# Side chains at a minibinder's interface with PhnG

The target is the phosphonate C-P lyase system protein PhnG from Actinomycetes.

Target sequence: MVTAQESAAYGLAPDERRRAARVLSGATHADLHKLWSNWAEQPEVTYLRAPEAGLVMVQGRIGGTGDRFNLGEATVTRATVLLSGTGIEDVIGTSYVLGSHPDHAGLAAIFDALLLAPEQRARVLAEVIEPLEDGQKERDASAQADARSTVVDFFTVARENE

Starting binder: HDADTYILDLILIDPFDDDDGPSREKYKRLEIPADADDEESLAKLKAQIIKALPKLMEEFFMGASPAGASDELEEEVDTIFDTIDEILEQLAN

All structures here were modeled, and the binding outcomes are predictions drawn from them, not measurements.

## The binder's loops and their neighbors

The first mutant combined F16L and E74Y, and its predicted affinity was much lower than the starting design's. Binder Phe16 had rested against target Glu52, Ala53, Gly54, Val76, Arg78 and Tyr96, while binder Glu74 had no consistent partner. Leucine may have filled the phenylalanine's site poorly, but the mutant could not be placed reliably, and neither swap was tested alone.

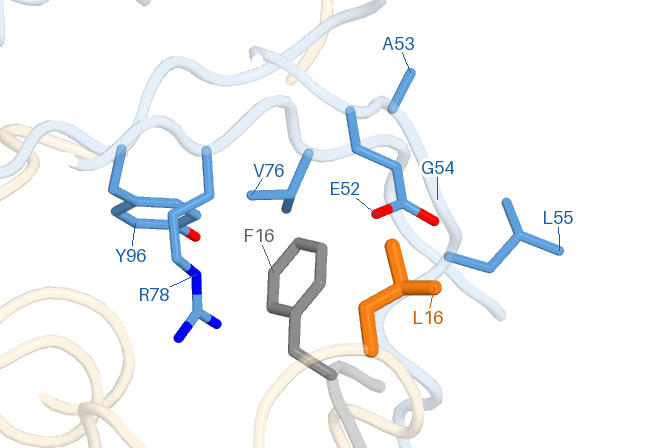
F16L near target Glu52, Val76, Arg78 and Tyr96, with the old side chain gray, the new one orange and target residues blue. Each close-up shows one of several predicted models, with close polar atoms joined by dashes; some don't hold up in repeat predictions, and the text doesn't count them.

A69M left predicted affinity about the same. Binder Ala69 had only grazed target Gly26, whereas methionine reached target Leu98 as the binder shifted. The added hydrophobic contact brought no evident benefit.

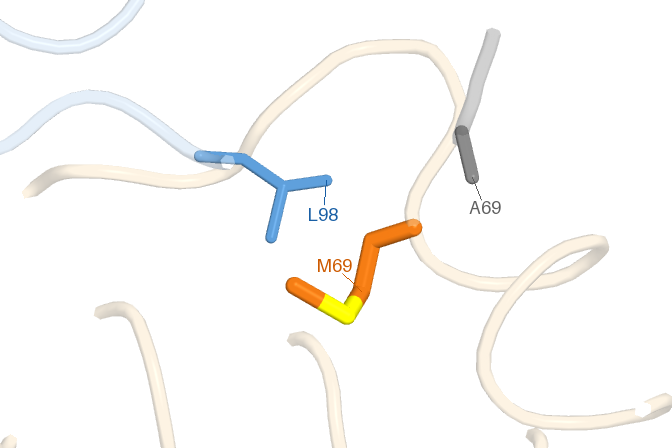
A69M beside target Leu98, with the old binder overlaid on the new pose.

With E25L and A64V together, predicted affinity again held steady. Binder position 25 gave up its salt bridge to target Arg68, while Val64 kept alanine's contact with target Tyr96 and added Leu98. The pose moved, and the swaps may have offset each other or both mattered little.

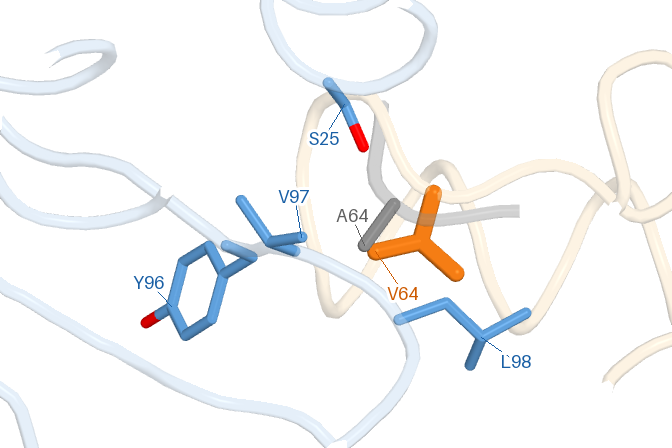
A64V among target Ser25, Tyr96, Val97 and Leu98.

L73I made no real difference to predicted affinity. Binder Leu73 had brushed target Ser25, Gly26, Leu98 and His101, and isoleucine settled against Leu98. Either hydrophobic shape seemed acceptable.

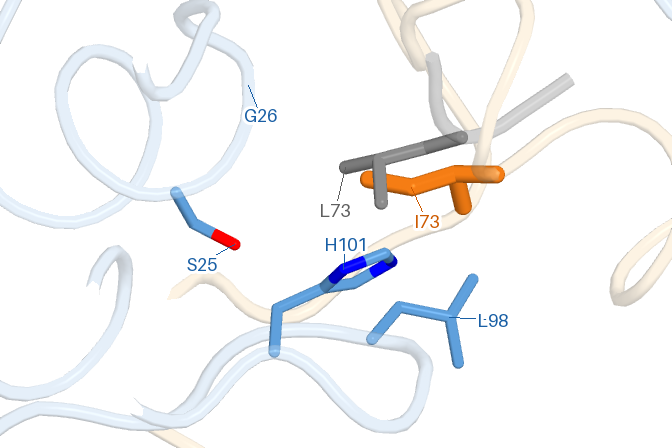
L73I near target Ser25, Gly26, Leu98 and His101.

## The target's arginine-rich helix and strand edge

E58W lowered predicted affinity. Binder Glu58 had formed a salt bridge with target Arg22. Tryptophan lay against target Arg18 and Arg22 instead, and the binder shifted. Stacking a ring on these arginines apparently could not replace the pairing of opposite charges.

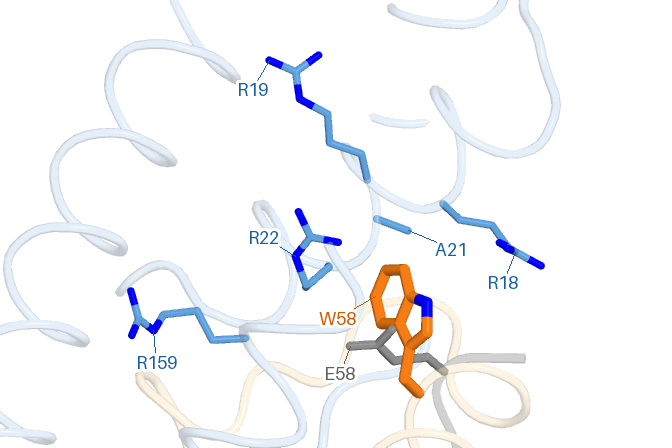
E58W beside target Arg18 and Arg22.

The mutant carrying L8F and M62P had higher predicted affinity and became the best design so far. Binder Leu8 had contacted target Gly60, Arg61 and Phe69. In the shifted pose, phenylalanine kept Gly60 and met Ile62 and Leu71, hydrophobic partners suited to a broad ring.

Binder Met62 had touched target Arg17, Ala21, Thr94 and Tyr96, of which proline retained only Tyr96. Next to it, binder Gly63 gained a backbone hydrogen bond to target Ser25. Better packing at position 8 or a stiffer loop at 62 could explain the gain, and both swaps were carried forward.

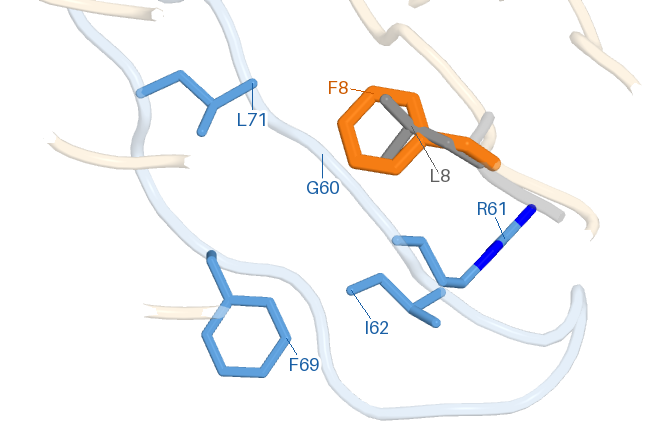
L8F among target Gly60, Arg61, Ile62, Phe69 and Leu71.

## The binder's helices and first strand

Predicted affinity after E40A was comparable to that of the best design so far. Neither glutamate nor alanine at this position in the binder's first helix made lasting contact with the target, which fit the neutral result.

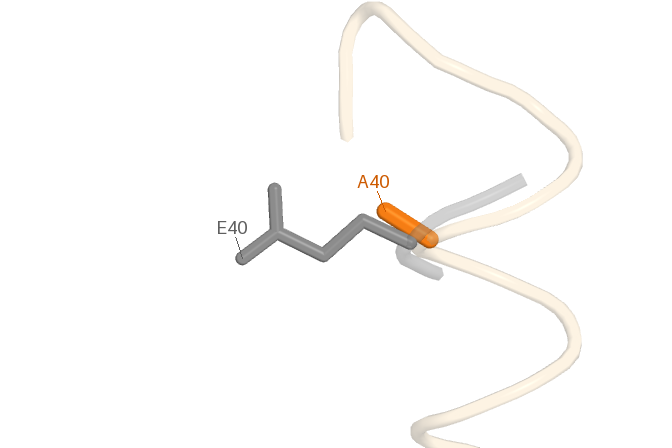
E40A, with the old binder overlaid on the new pose and no target residue close enough to draw.

I11V also left predicted affinity essentially unchanged. Binder Val11 preserved the backbone hydrogen bond to target Gln59 and the packing against Gln59 and Arg68, losing only Arg61. Both side chains are beta-branched and suit a strand, which probably kept the backbone pairing intact.

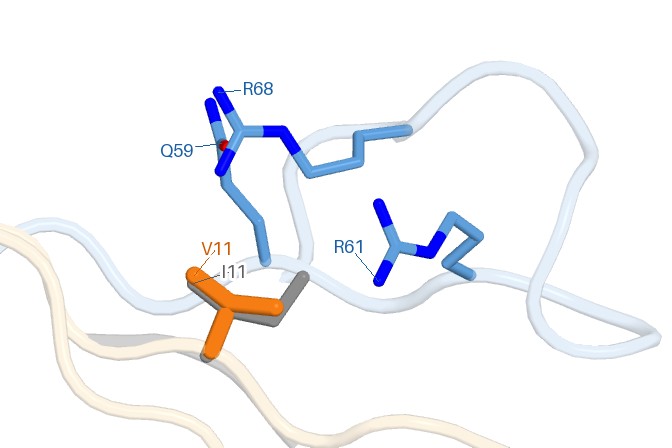
I11V beside target Gln59, Arg61 and Arg68.

For I50V, predicted affinity stayed level. Binder Ile50 had leaned on target Phe154 and Phe155, and the shorter valine no longer held either contact. That packing appeared dispensable in this design.

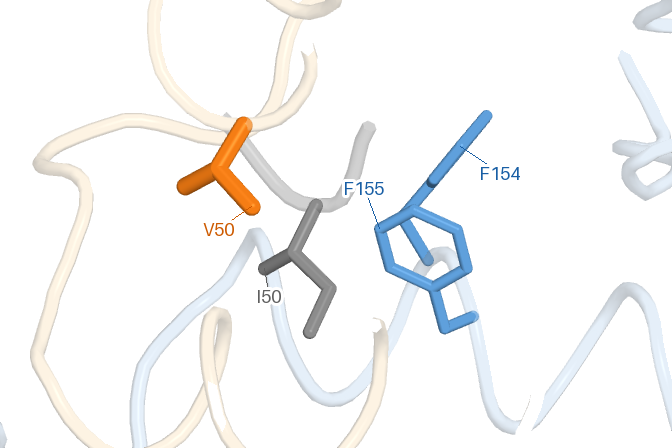
I50V near target Phe154 and Phe155.

E76Q raised predicted affinity, and this mutant became the best design so far. Binder Glu76 had simply rested on target Ala74. Glutamine kept that contact, added target Glu73, and hydrogen-bonded to both the backbone and side chain of target Thr75. Its amide can donate hydrogen bonds, unlike a charged carboxylate, and it removed a negative charge near target Glu73; either could have helped. Elsewhere, binder Leu53 and Pro54 gained contact with target Phe154.

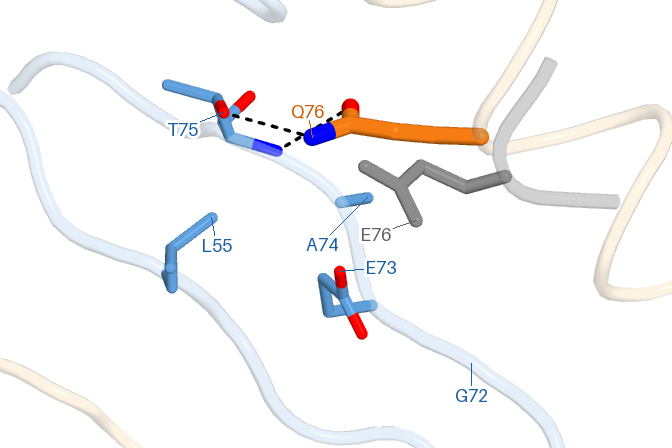
E76Q beside target Glu73, Ala74 and Thr75.

## Around the target's sheet and final helix

Adding F60L and A64V to the new best design gave lower predicted affinity. Binder Phe60 had no regular target partner, and leucine only skimmed target Tyr96. Binder Val64 touched target Tyr96 and Leu98, as alanine now did. The pose shifted, separating binder Leu53 and Pro54 from target Phe154. A64V had been tolerated earlier, casting suspicion on F60L, but the surrounding sequence had since changed.

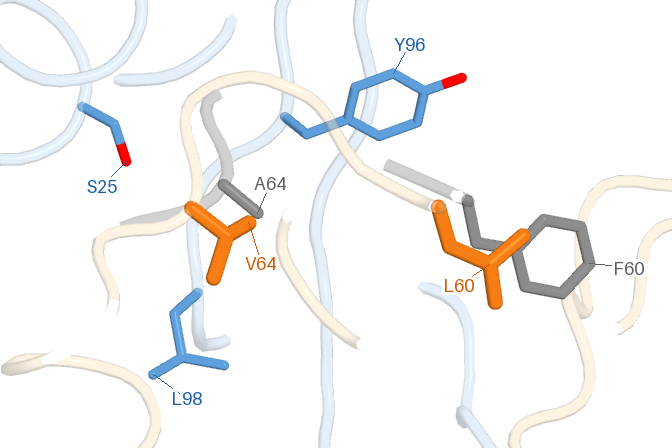
A64V and F60L near target Ser25, Tyr96 and Leu98.

Predicted affinity fell with F16Y and I87L. Binder Tyr16 formed hydrogen bonds to the backbone of target Glu52, Gly54, Val76 and Arg78, and traded packing on Val76 for Tyr96. Binder Leu87 touched target Phe69 just as isoleucine had. Enclosing a hydroxyl means stripping away its water, which may have cost more than the new bonds returned, although I87L could also have contributed.

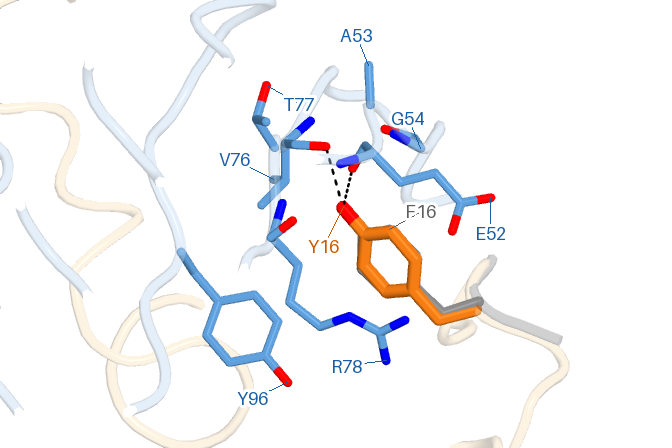
F16Y among target Glu52, Gly54, Val76, Arg78 and Tyr96.

The pair I13E and A64I yielded lower predicted affinity. Binder Glu13 kept the backbone hydrogen bond to target Met57 but lost isoleucine's packing on Met57 and Gln59. Binder Ile64 reached beyond target Tyr96 and Leu98 to Val76 and Phe155, while neighboring Ser65 lost its backbone bond to target Leu98. Lost strand packing and a crowded loop were both plausible causes.

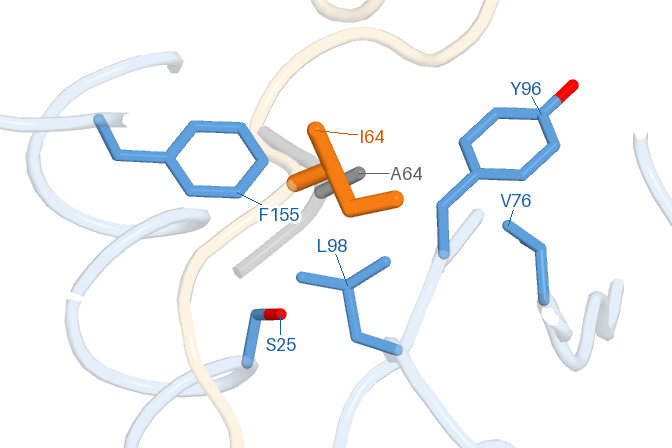
A64I among target Val76, Tyr96, Leu98 and Phe155.

Combining K55R with L91A reduced predicted affinity. Binder Lys55 had scarcely reached target Asn161, and arginine found no stable partner. Alanine at binder position 91 gave up leucine's contact with target Ile62, and the pose shifted. That hydrophobic loss seemed the likelier cause, though it was not isolated.

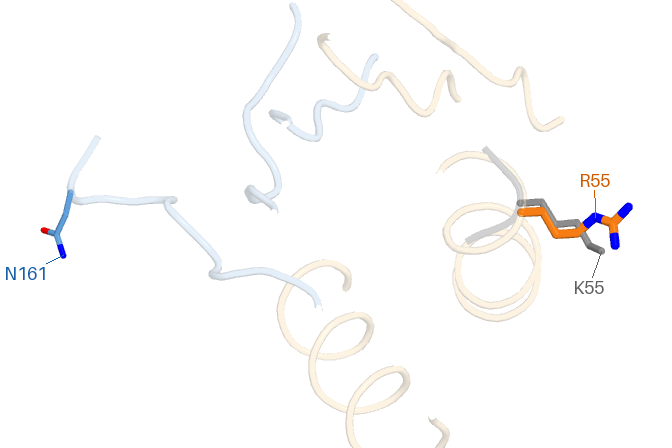
K55R near target Asn161.

## Loop backbones and the rim of the interface

D20P brought predicted affinity down. Neither residue at binder position 20 consistently touched the target, so direct contacts did not explain the drop. Proline may have constrained the loop that also carries binder Phe16 and Asp18.

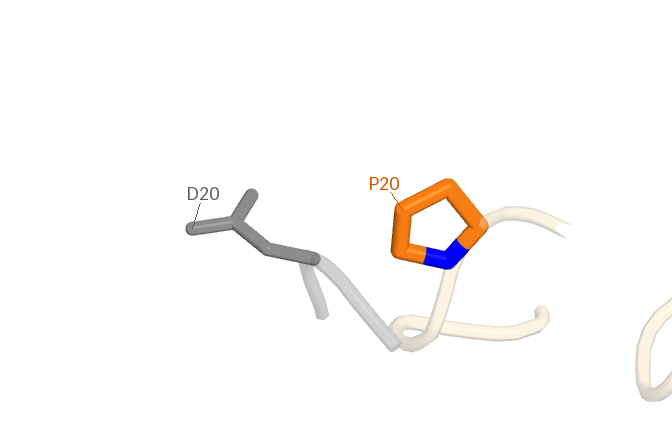
D20P, with the old binder overlaid on the new pose and no target residue near enough to show.

A mutant with S65I and I87G was likewise lower in predicted affinity. Binder Ser65 had touched target Ser25 and made a backbone hydrogen bond with Leu98. Isoleucine lost both and met target Phe154 in a shifted pose, while binder Ala67 left target His101 and His104. Glycine at binder position 87 abandoned target Phe69 and may have loosened the helix. Either swap could have been responsible.

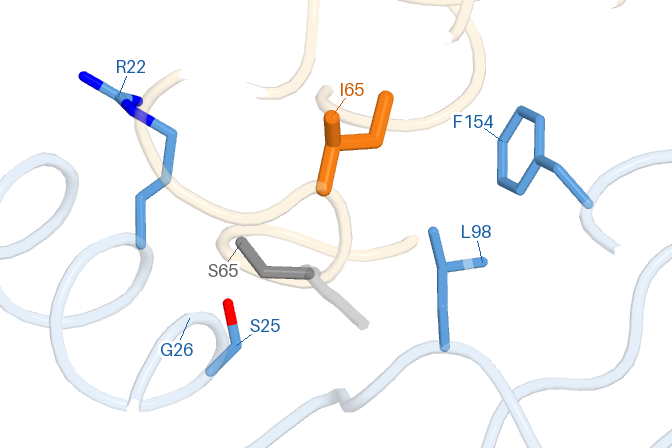
S65I near target Ser25, Leu98 and Phe154.

I7V with E74P produced little change in predicted affinity. Binder Val7 retained isoleucine's packing and backbone hydrogen bond with target Gly63. Binder Pro74 made only glancing contact with target Val151, where glutamate had packed. The pair was tolerated despite proline's tendency to disrupt helices.

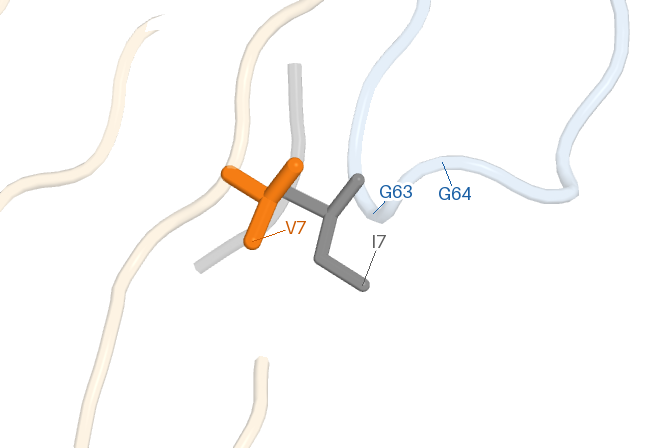
I7V beside target Gly63 and Gly64.

## What the target wants

The best design overall carried L8F, M62P and E76Q. Its predicted affinity was much higher than the starting design's, and its interface was modeled with confidence.

Final binder: HDADTYIFDLILIDPFDDDDGPSREKYKRLEIPADADDEESLAKLKAQIIKALPKLMEEFFPGASPAGASDELEEQVDTIFDTIDEILEQLAN

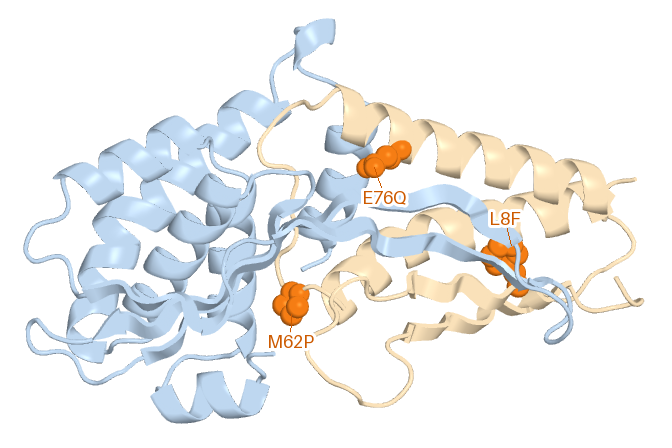
The final complex, with the target pale blue, the binder pale orange and the changed side chains as orange spheres.

The predictions favored a binder strand paired through residues 7, 9, 11 and 13 with target Gly63, Arg61, Gln59 and Met57. Isoleucine or valine served at binder positions 7 and 11. The clearest single-swap preferences were a neutral amide at binder position 76, facing target Thr75, and glutamate over tryptophan at 58, facing target Arg22. Binder Asp9 and Asp18 also paired with target arginines, though neither was varied.

Evidence from paired swaps was less certain. It favored binder Phe8 and Pro62 together, Phe16 against target Val76 and Arg78, and hydrophobic residues at binder positions 13, 87 and 91, facing target Met57, Phe69 and Ile62 respectively. It also supported keeping binder Phe60, along with small residues at 64 and 65 that let the loop backbone bond to target Leu98.

The models argued against proline at binder position 20, and against adding bulk merely to touch more of the target: extra hydrophobic contact often left predicted affinity unchanged or came with a decline.